A threonine in a loop of the target, a Streptomyces anti-anti-sigma factor, is the landmark of this site: the starting design, a helical minibinder of 80 residues, both rests against it and hydrogen-bonds to its backbone. All structures and effects described here come from a structural model, so they are plausible predictions that no measurement has confirmed.

Target sequence: MLGQTLLVTLQGELQDAVAGQLQDDIVSRIAAGPVTGVVIDITGVDIVDSYLGRVLAEIASSARLMAARTVLAGMRPAVAITLAELGLTLPGLRTALDVGRALALLSHSPPTGSPPHPGRAHHADLC

Starting binder: SPHEALEAFIERIFQELTPFFMSTLQRIAAARARGDKKEIARIVDEAIREMDKVVDGLSGEARRQVKELVEKMKKILRKQ

Folding the sequences together gives this model.
């Protein structure tokens, strides 16, 4: 069964309670399967504080433990600077320019890391 | 329209620099977890050179605004 990709869009004025609920919802969806990828679109996020930064880090950590990959899309420069100043490197979380590129990352980098078998007739993996 | 094209060009550069910066920080964090101080220094130097190349390829207002962001990023990287 092919895995699913969860797309989440955030806007710039997330309250702490909403961010915490988002974390719980994403983790629950991955645990229920078959979610294998999560794209978090933060194009609309202007300001990040330490709470939202920790929520993003915890989402990435939880997803990695459950063999799901998380990509942040559309991170603005000011957000990246703030996260760096807070010491949050978001381990295990990839970043991408936009949602399209984030989806491409999830399609080309499966958890196994195995290359496709284009030269094997009738034995090629199907994606 | 005279400022719209310039702003779009600068924004595209910001959009490319941002994931590069985050990826660099993640590579540094991984090297730090291994205790590899030489690798940290190499990653920092490489990233600074790449960002300087971006600034050096610009002129006018684009250079000014991109340099402002790059200097903030470099300041963070030098603390690593």
């Amino acid at each position: 069964m092919l895995g699913q990709t969860l797309l989440v869009t955030l806007q710039g004025e997330l309250q702490d309670a909403v961010a915490g609920q988002l974390q719980d919802d994403i983790v629950s969806r991955i645990a229920a399967g078959p979610v294998t990828g999560v794209v978090i679109d933060i194009t609309g996020v202007d300001i990040v504080d330490s709470y939202l930064g920790r929520v993003l880090a915890e989402i990435a950590s939880s997803a990695r433990l459950m063999a799901a990959r998380t990509v942040l899309a559309g991170m603005r420069p000011a957000v990246a600077i703030t996260l760096a100043e807070l010491g949050l490197t978001l381990p295990g979380l990839r970043t991408a320019l936009d949602v399209g590129r984030a989806l491409a990352l999830l399609s080309h980098s499966p958890p196994t890391g195995s290359p496709p078998h284009p030269g094997r007739a009738h034995h090629a993996d199907l994606c | 329209s005279p400022h719209e094209a310039l702003e779009a060009f600068i924004e595209r550069i910001f959009q490319e620099l941002t994931p590069f910066f985050m990826s660099t920080l993640q590579r540094i964090a991984a090297a730090r977890a291994r205790g590899d101080k030489k690798e940290i220094a190499r990653i920092v130097d490489e990233a600074i050179r790449e960002m300087d190349k971006v600034v050096d390829g610009l002129s006018g207002e684009a250079r000014r605004q991109v340099k402002e962001l790059v200097e903030k990023m470099k300041k963070i990287l030098r603390k690593q």

The threonine is Thr89. Binder helix 1 meets its loop and the target's strand residue Thr95, while helices 1 and 3 share a nonpolar helical surface formed by target Pro77, Ala80, Ile81 and Ala84. Each trial is compared with the parent sequence, meaning the best design so far.

## Trial 1: A29F and L69M

Binder Ala29 touches target Thr89, and Leu69 lies against target Pro77 and Ile81. Together, A29F and L69M are predicted to weaken binding greatly, so the parent sequence stays. Phe29 adds target Pro91, Met69 keeps the leucine's partners, and binder Met73 reaches Ile81. The binder also shifts, which suggests that these extra contacts come with a poorer overall fit.

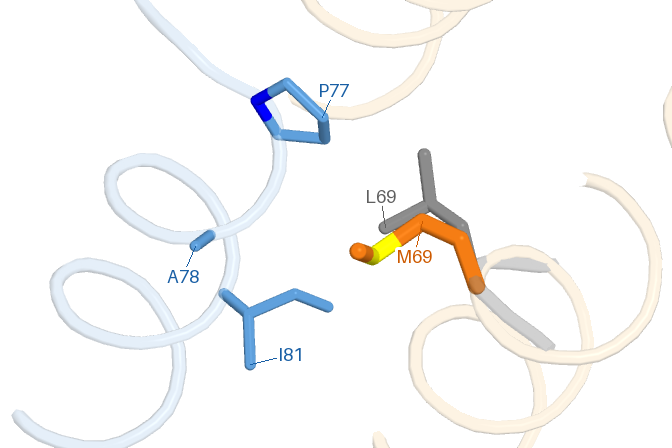
L69M, with the old binder laid onto the new pose, shows the old side chain in gray, the new in orange, and target Pro77, Ala78 and Ile81 in blue. Only one of the repeated predictions is pictured each time, with dashes for its possible hydrogen bonds; the text follows the consensus of the predictions, so the two can differ.

## Trial 2: T18P

T18P replaces a helix 1 threonine that touches target Met75. The mutation is predicted to strengthen binding and enters the parent sequence. Pro18 meets target Met75, Arg76 and Pro77 in a shifted pose, while binder Phe14 leaves Pro77 and binder Met22 leaves Thr95. Proline usually strains a helix, but here its compact ring may match the target's contour.

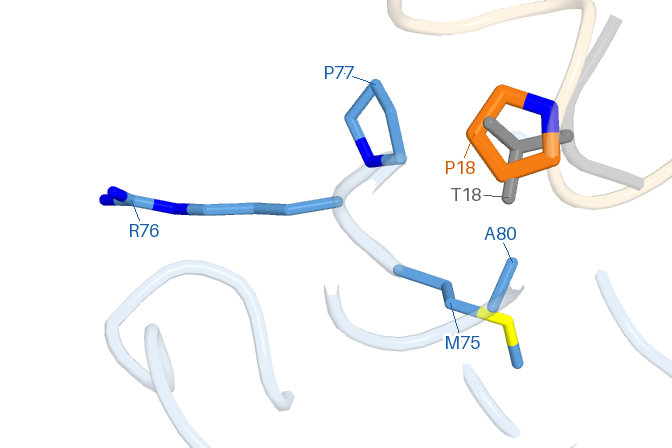
T18P is shown beside target Met75, Arg76, Pro77 and Ala80.

## Trial 3: Q26Y and I76V

Binder Gln26 hydrogen-bonds to the backbone of target Thr89, Leu90 and Leu93, and binder Ile76 covers target Ile81 and Ala84. Combining Q26Y with I76V is predicted to weaken binding severely, and both are dropped. No reliable bound arrangement emerges. Tyrosine probably cannot reproduce the amide's hydrogen bonds, although the shorter valine may also contribute.

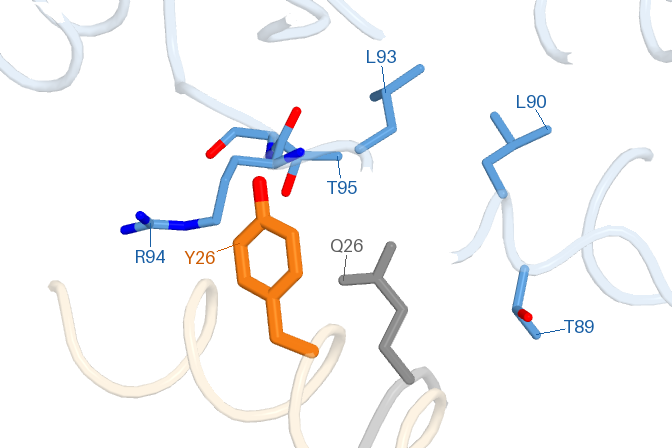
Q26Y, laid onto the earlier pose, appears with target Thr89, Leu90 and Leu93.

## Trial 4: P18M and I76M

P18M removes the binder ring that meets target Met75, Arg76 and Pro77, and I76M changes the contact with target Ile81 and Ala84. The prediction is much weaker binding, leaving the parent sequence unchanged. The variant cannot be placed with confidence. Two flexible methionines may define the binding surface less well than a ring and a branched side chain.

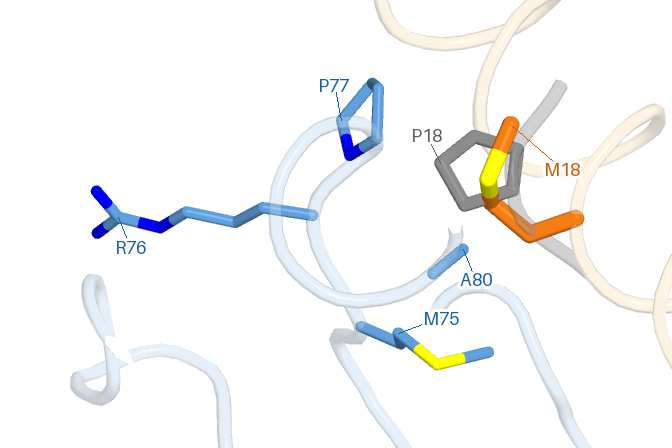
P18M is drawn with target Met75, Arg76, Pro77 and Ala80.

## Trial 5: L25R and Q26W

Binder Leu25 rests on target Ala84, next to Gln26 and its bonds to the target loop. L25R with Q26W is predicted to weaken binding sharply and is discarded. Arg25 touches Ala84 and Thr89 and hydrogen-bonds to the backbone of target Leu88. Trp26 lies on target Pro91, and binder Met22 gains target Leu83. These additions apparently fail to make up for the glutamine's lost bonds.

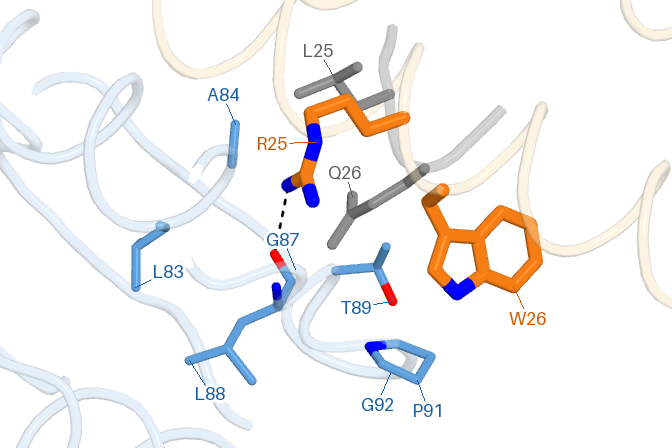
Q26W and L25R appear with target Ala84, Leu88, Thr89 and Pro91.

## Trial 6: Q15E and L69F

Q15E puts a charge where the binder touches target Leu97, and L69F enlarges the side chain over target Pro77 and Ile81. Predicted binding weakens greatly, so neither is kept. Glu15 only grazes Leu97, while Phe69 adds target Ala78. The binder moves, and its Lys72 meets Ile81 as its Ile76 loses that contact. The ring may displace helix 3, and a carboxylate is probably a poor neighbor for leucine.

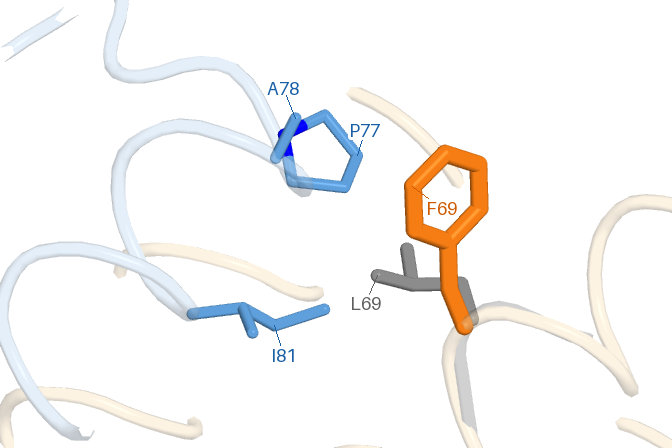
L69F is shown with target Pro77, Ala78 and Ile81, the old binder superposed on the new pose.

## Trial 7: Q26L

Q26L alone replaces the binder amide bonded to target Thr89, Leu90 and Leu93 with a hydrocarbon of similar size. It is predicted to weaken binding drastically, and Gln26 stays. The model finds no dependable pose. Since leucine's side chain cannot form hydrogen bonds, this single mutation points to those bonds as an anchor for the binder.

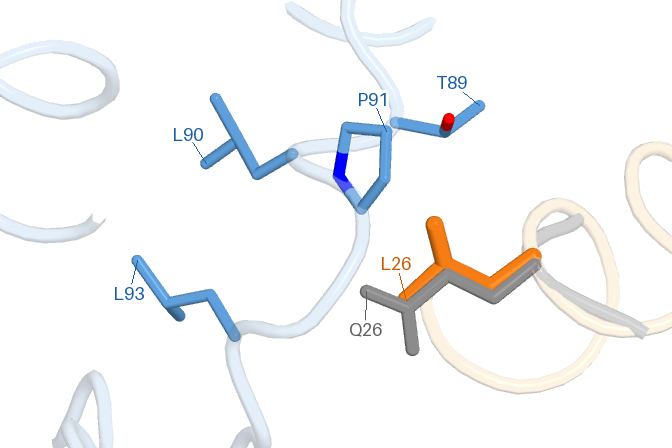
Q26L, placed on the earlier pose, is drawn with target Thr89, Leu90, Pro91 and Leu93.

## Trial 8: Q15S and L69W

Q15S shortens the binder residue beside target Leu97, while L69W sets a large ring where leucine meets target Pro77 and Ile81. Far weaker binding is predicted, and the parent sequence stands. The binder's placement is too uncertain to assign contacts. Serine may be too short, tryptophan too bulky, or both.

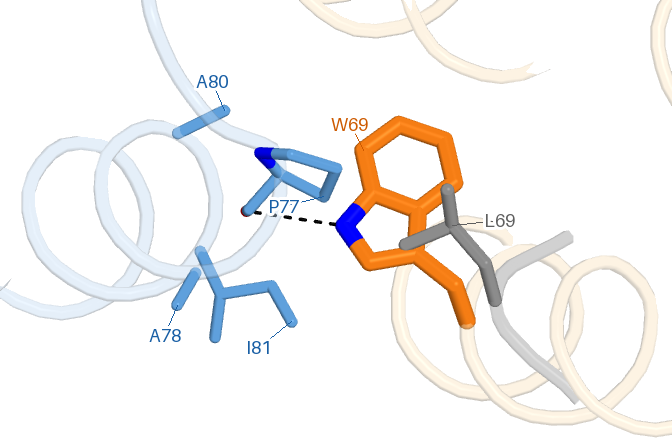
L69W appears beside target Pro77, Ala78, Ala80 and Ile81.

## Trial 9: E16Q and A29K

In the parent sequence, Glu16 lies against target Leu97 and Ala29 only brushes target Thr89. E16Q and A29K, which make the binder more positive, are predicted to weaken binding greatly and are set aside. No convincing complex results, and the modest original contacts do not explain so large a loss.

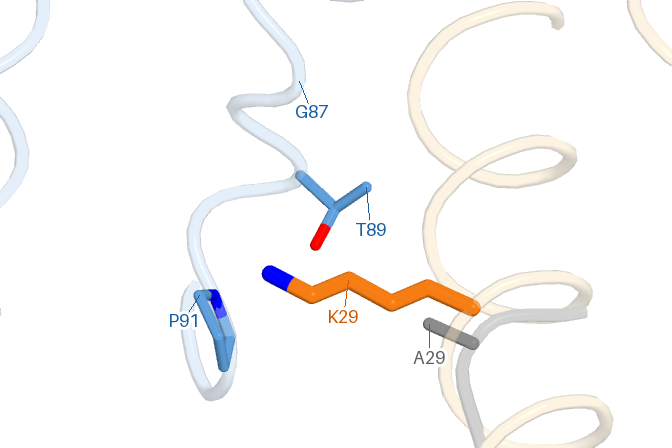
A29K, overlaid on the earlier pose, is shown with target Gly87, Thr89 and Pro91.

## Trial 10: F21V and M22I

Binder Phe21 covers target Ala80, Ile81 and Ala84, and Met22 spans target Met75, Ala80 and Thr89. With F21V and M22I, binding is predicted to weaken severely, so both original residues remain. The variant has no well-defined pose. The target's small alanines leave space for the binder to fill, and shorter, beta-branched side chains probably cannot reach far enough.

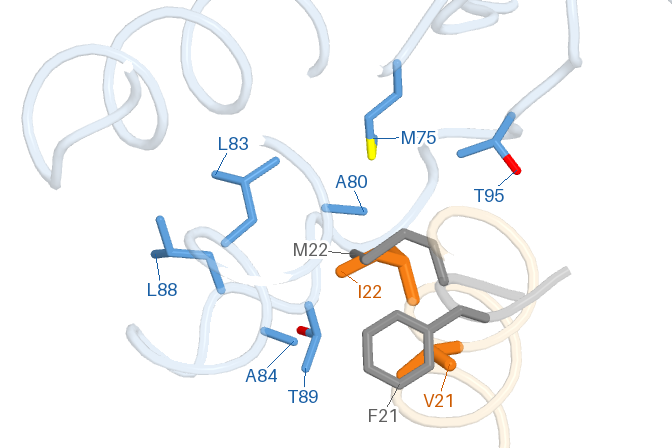
M22I and F21V are drawn with target Met75, Ala80, Ala84 and Thr89.

## Trial 11: Q15M and M73F

Binder Gln15 touches target Leu97, whereas binder Met73 scarcely reaches target Ile81. Q15M and M73F are predicted to strengthen binding, and both join the parent sequence. Met15 contacts target Gly74, Arg76 and Leu97, and Phe73 settles on Ile81. Elsewhere in the binder, Glu11 forms a salt bridge with Arg76, Phe14 regains Pro77 and Lys72 meets Ile81. Fuller nonpolar packing is a likely reason, though neither mutation can be credited alone.

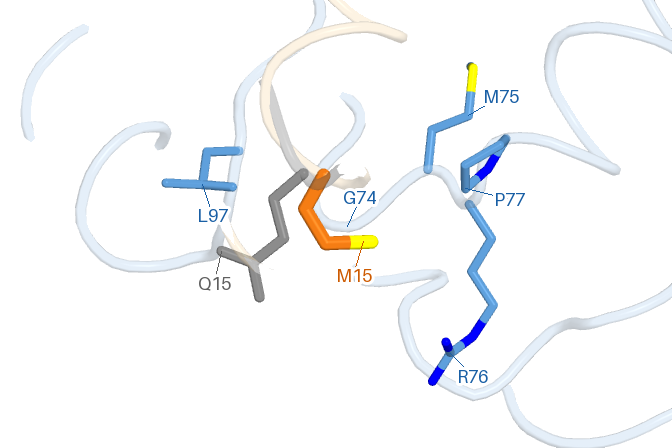
Q15M appears with target Gly74, Arg76 and Leu97, the old binder laid onto the new pose.

## Trial 12: Q26L

Q26L is now made in the updated parent sequence, where Gln26 still bonds to the backbone of target Thr89, Leu90 and Leu93. It is predicted to weaken binding and is not kept, though the loss is smaller than in trial 7. Leu26 touches target Pro91, and binder Met22 loses Thr89. The packing gained in trial 11 may hold the binder in place without replacing the hydrogen bonds.

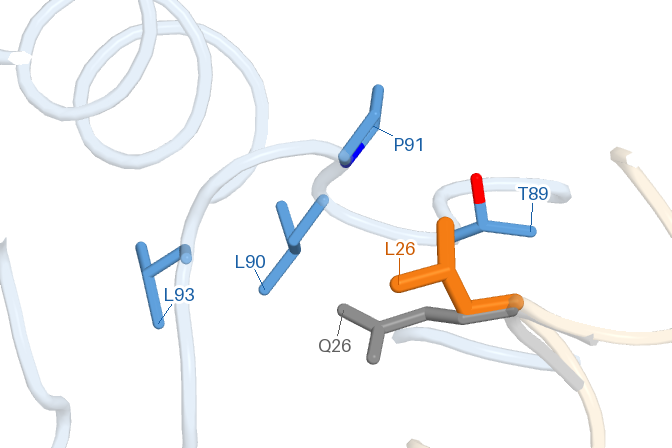
Q26L is shown against target Thr89, Leu90, Pro91 and Leu93.

## Trial 13: F14Q and P19V

Binder Phe14 rests on target Pro77, and Pro19 on target Thr95 and Ala96. Predicted binding strengthens with F14Q and P19V, and the pair is carried forward. Gln14 hardly meets Pro77, Val19 keeps both strand contacts, and binder Phe73 gains target Ala80. The contacts explain little of the gain. Removing one of two consecutive prolines may relax helix 1, but the mutations are not tested separately.

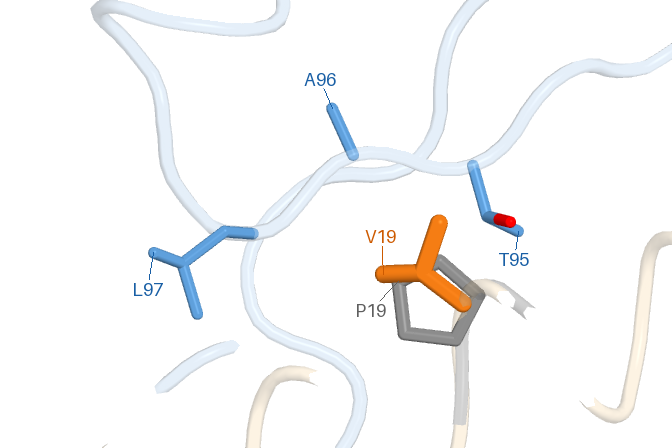
P19V is drawn beside target Thr95, Ala96 and Leu97.

## Trial 14: V19Q and K72E

V19Q makes the binder's contact with target Thr95 and Ala96 polar, and K72E reverses the charge of a binder residue lying on target Ile81. The pair is predicted to weaken binding greatly and is rejected. Gln19 hydrogen-bonds to Thr95 and the Ala96 backbone, but Glu72 nearly loses Ile81. Binder Met15 and Phe73 also part from target Met75 and Ala80, respectively. The lost packing seems to outweigh the new bonds.

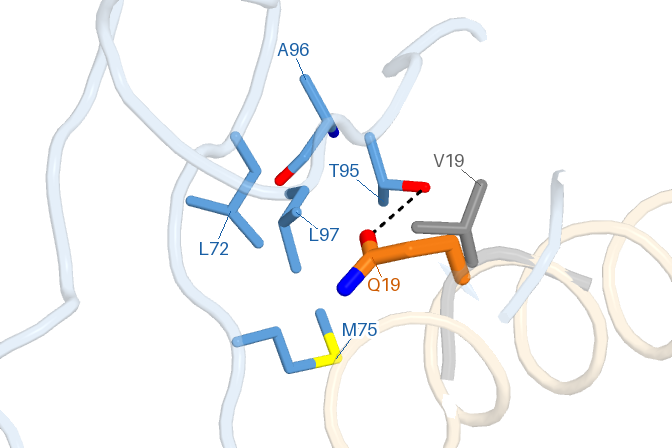
V19Q is shown with target Met75, Thr95 and Ala96, the old binder superposed on the new pose.

## Trial 15: V19E and M22F

Binder Val19 sits on target Thr95 and Ala96, while Met22 touches target Met75, Ala80, Thr89 and Thr95. Weaker binding is predicted for V19E with M22F, so the parent sequence is retained. Glu19 hydrogen-bonds to Thr95, and Phe22 trades Ala80 for target Leu83, Leu88 and Leu90. Binder Pro18 gains Arg76, but it and Met15 lose target Met75, and Phe73 loses Ala80. The ring may push its neighbors away, or partly burying glutamate may cost more than its bond returns.

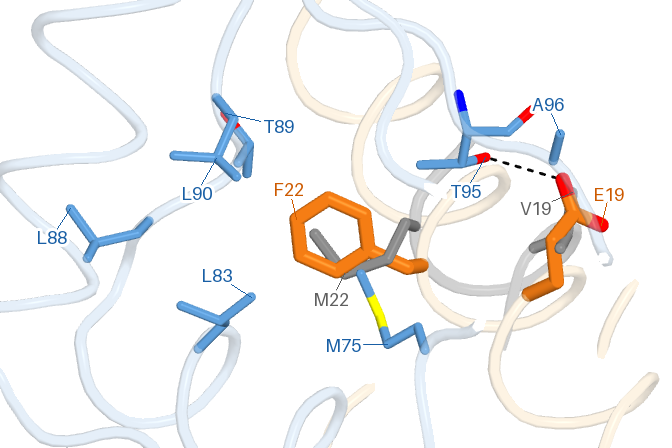
M22F and V19E appear with target Met75, Leu83, Leu88, Leu90 and Thr95.

## Trial 16: R12W and Q26S

Binder Arg12 touches target Leu97 but lies near the like charge of target Arg101. R12W removes the binder's charge there, and Q26S shortens the residue bonded to the target loop. Together they are predicted to weaken binding sharply, and neither is adopted. Trp12 only skims Leu97, and Ser26 makes no lasting contact. Binder Met15 and Pro18 lose target Met75, and Val19 loses target Thr95. Serine is polar but probably too short, and its effect could mask any benefit from relieving the repulsion.

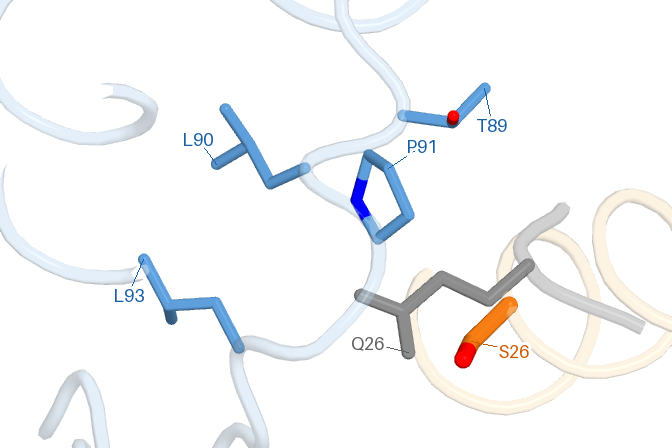
Q26S is drawn with target Thr89, Leu90, Pro91 and Leu93.

## Trial 17: F73N

F73N replaces the binder ring on target Ala80 and Ile81 with a small amide. This mutation is predicted to weaken binding, and Phe73 stays. Asn73 makes only marginal contact with Ile81. As nothing else is mutated, the result suggests that this patch favors a large nonpolar partner.

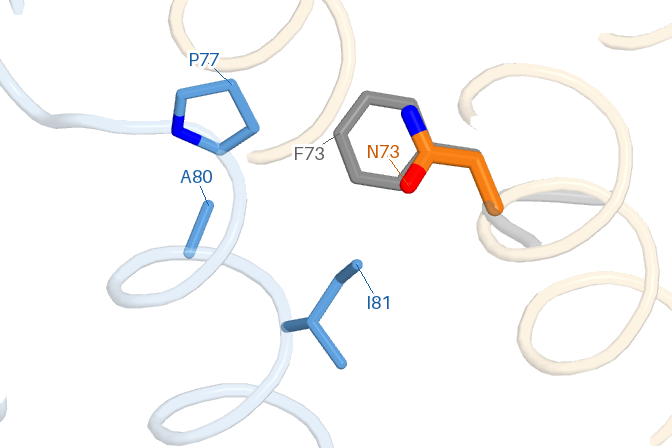
F73N is shown beside target Pro77, Ala80 and Ile81.

## What the target favors

The best design comes from trial 13 and carries F14Q, Q15M, T18P, P19V and M73F. It is predicted to bind much more strongly than the starting binder, with a confidently modelled interface.

Final binder: SPHEALEAFIERIQMELPVFFMSTLQRIAAARARGDKKEIARIVDEAIREMDKVVDGLSGEARRQVKELVEKFKKILRKQ

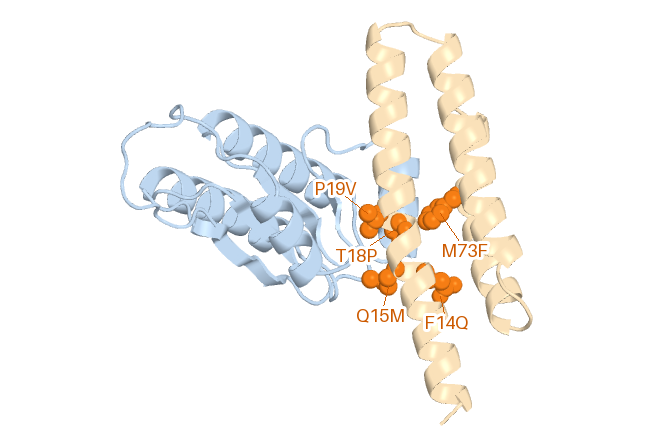
The whole final complex has the target in pale blue and the binder in pale orange, with side chains that differ from the start as orange spheres.

The predictions most consistently favor glutamine at binder position 26, where its amide reaches the backbone of target Thr89, Leu90 and Leu93. Every variant with an aromatic, aliphatic or short polar replacement fares worse, although only leucine is tested alone.

Elsewhere they favor mostly nonpolar side chains of matching size. On binder helix 1, flexible Met15 and compact Pro18 cover the target from Gly74 to Pro77, and Val19 lies on target Thr95 and Ala96. Binder Phe21, Met22 and Leu25 fill the space over target Met75, Ala80 and Ala84. On helix 3, aromatic Phe73 joins Leu69, Lys72 and Ile76 along the target helix around Ile81.

The predictions argue against enlarging binder positions 29 and 69, shortening 21 and 22, or placing acidic residues at 15, 19 and 72, though these cautions all rest on paired mutations. Above all, they disfavor adding contacts or hydrogen bonds at the expense of Gln26 or the packing across the two helices.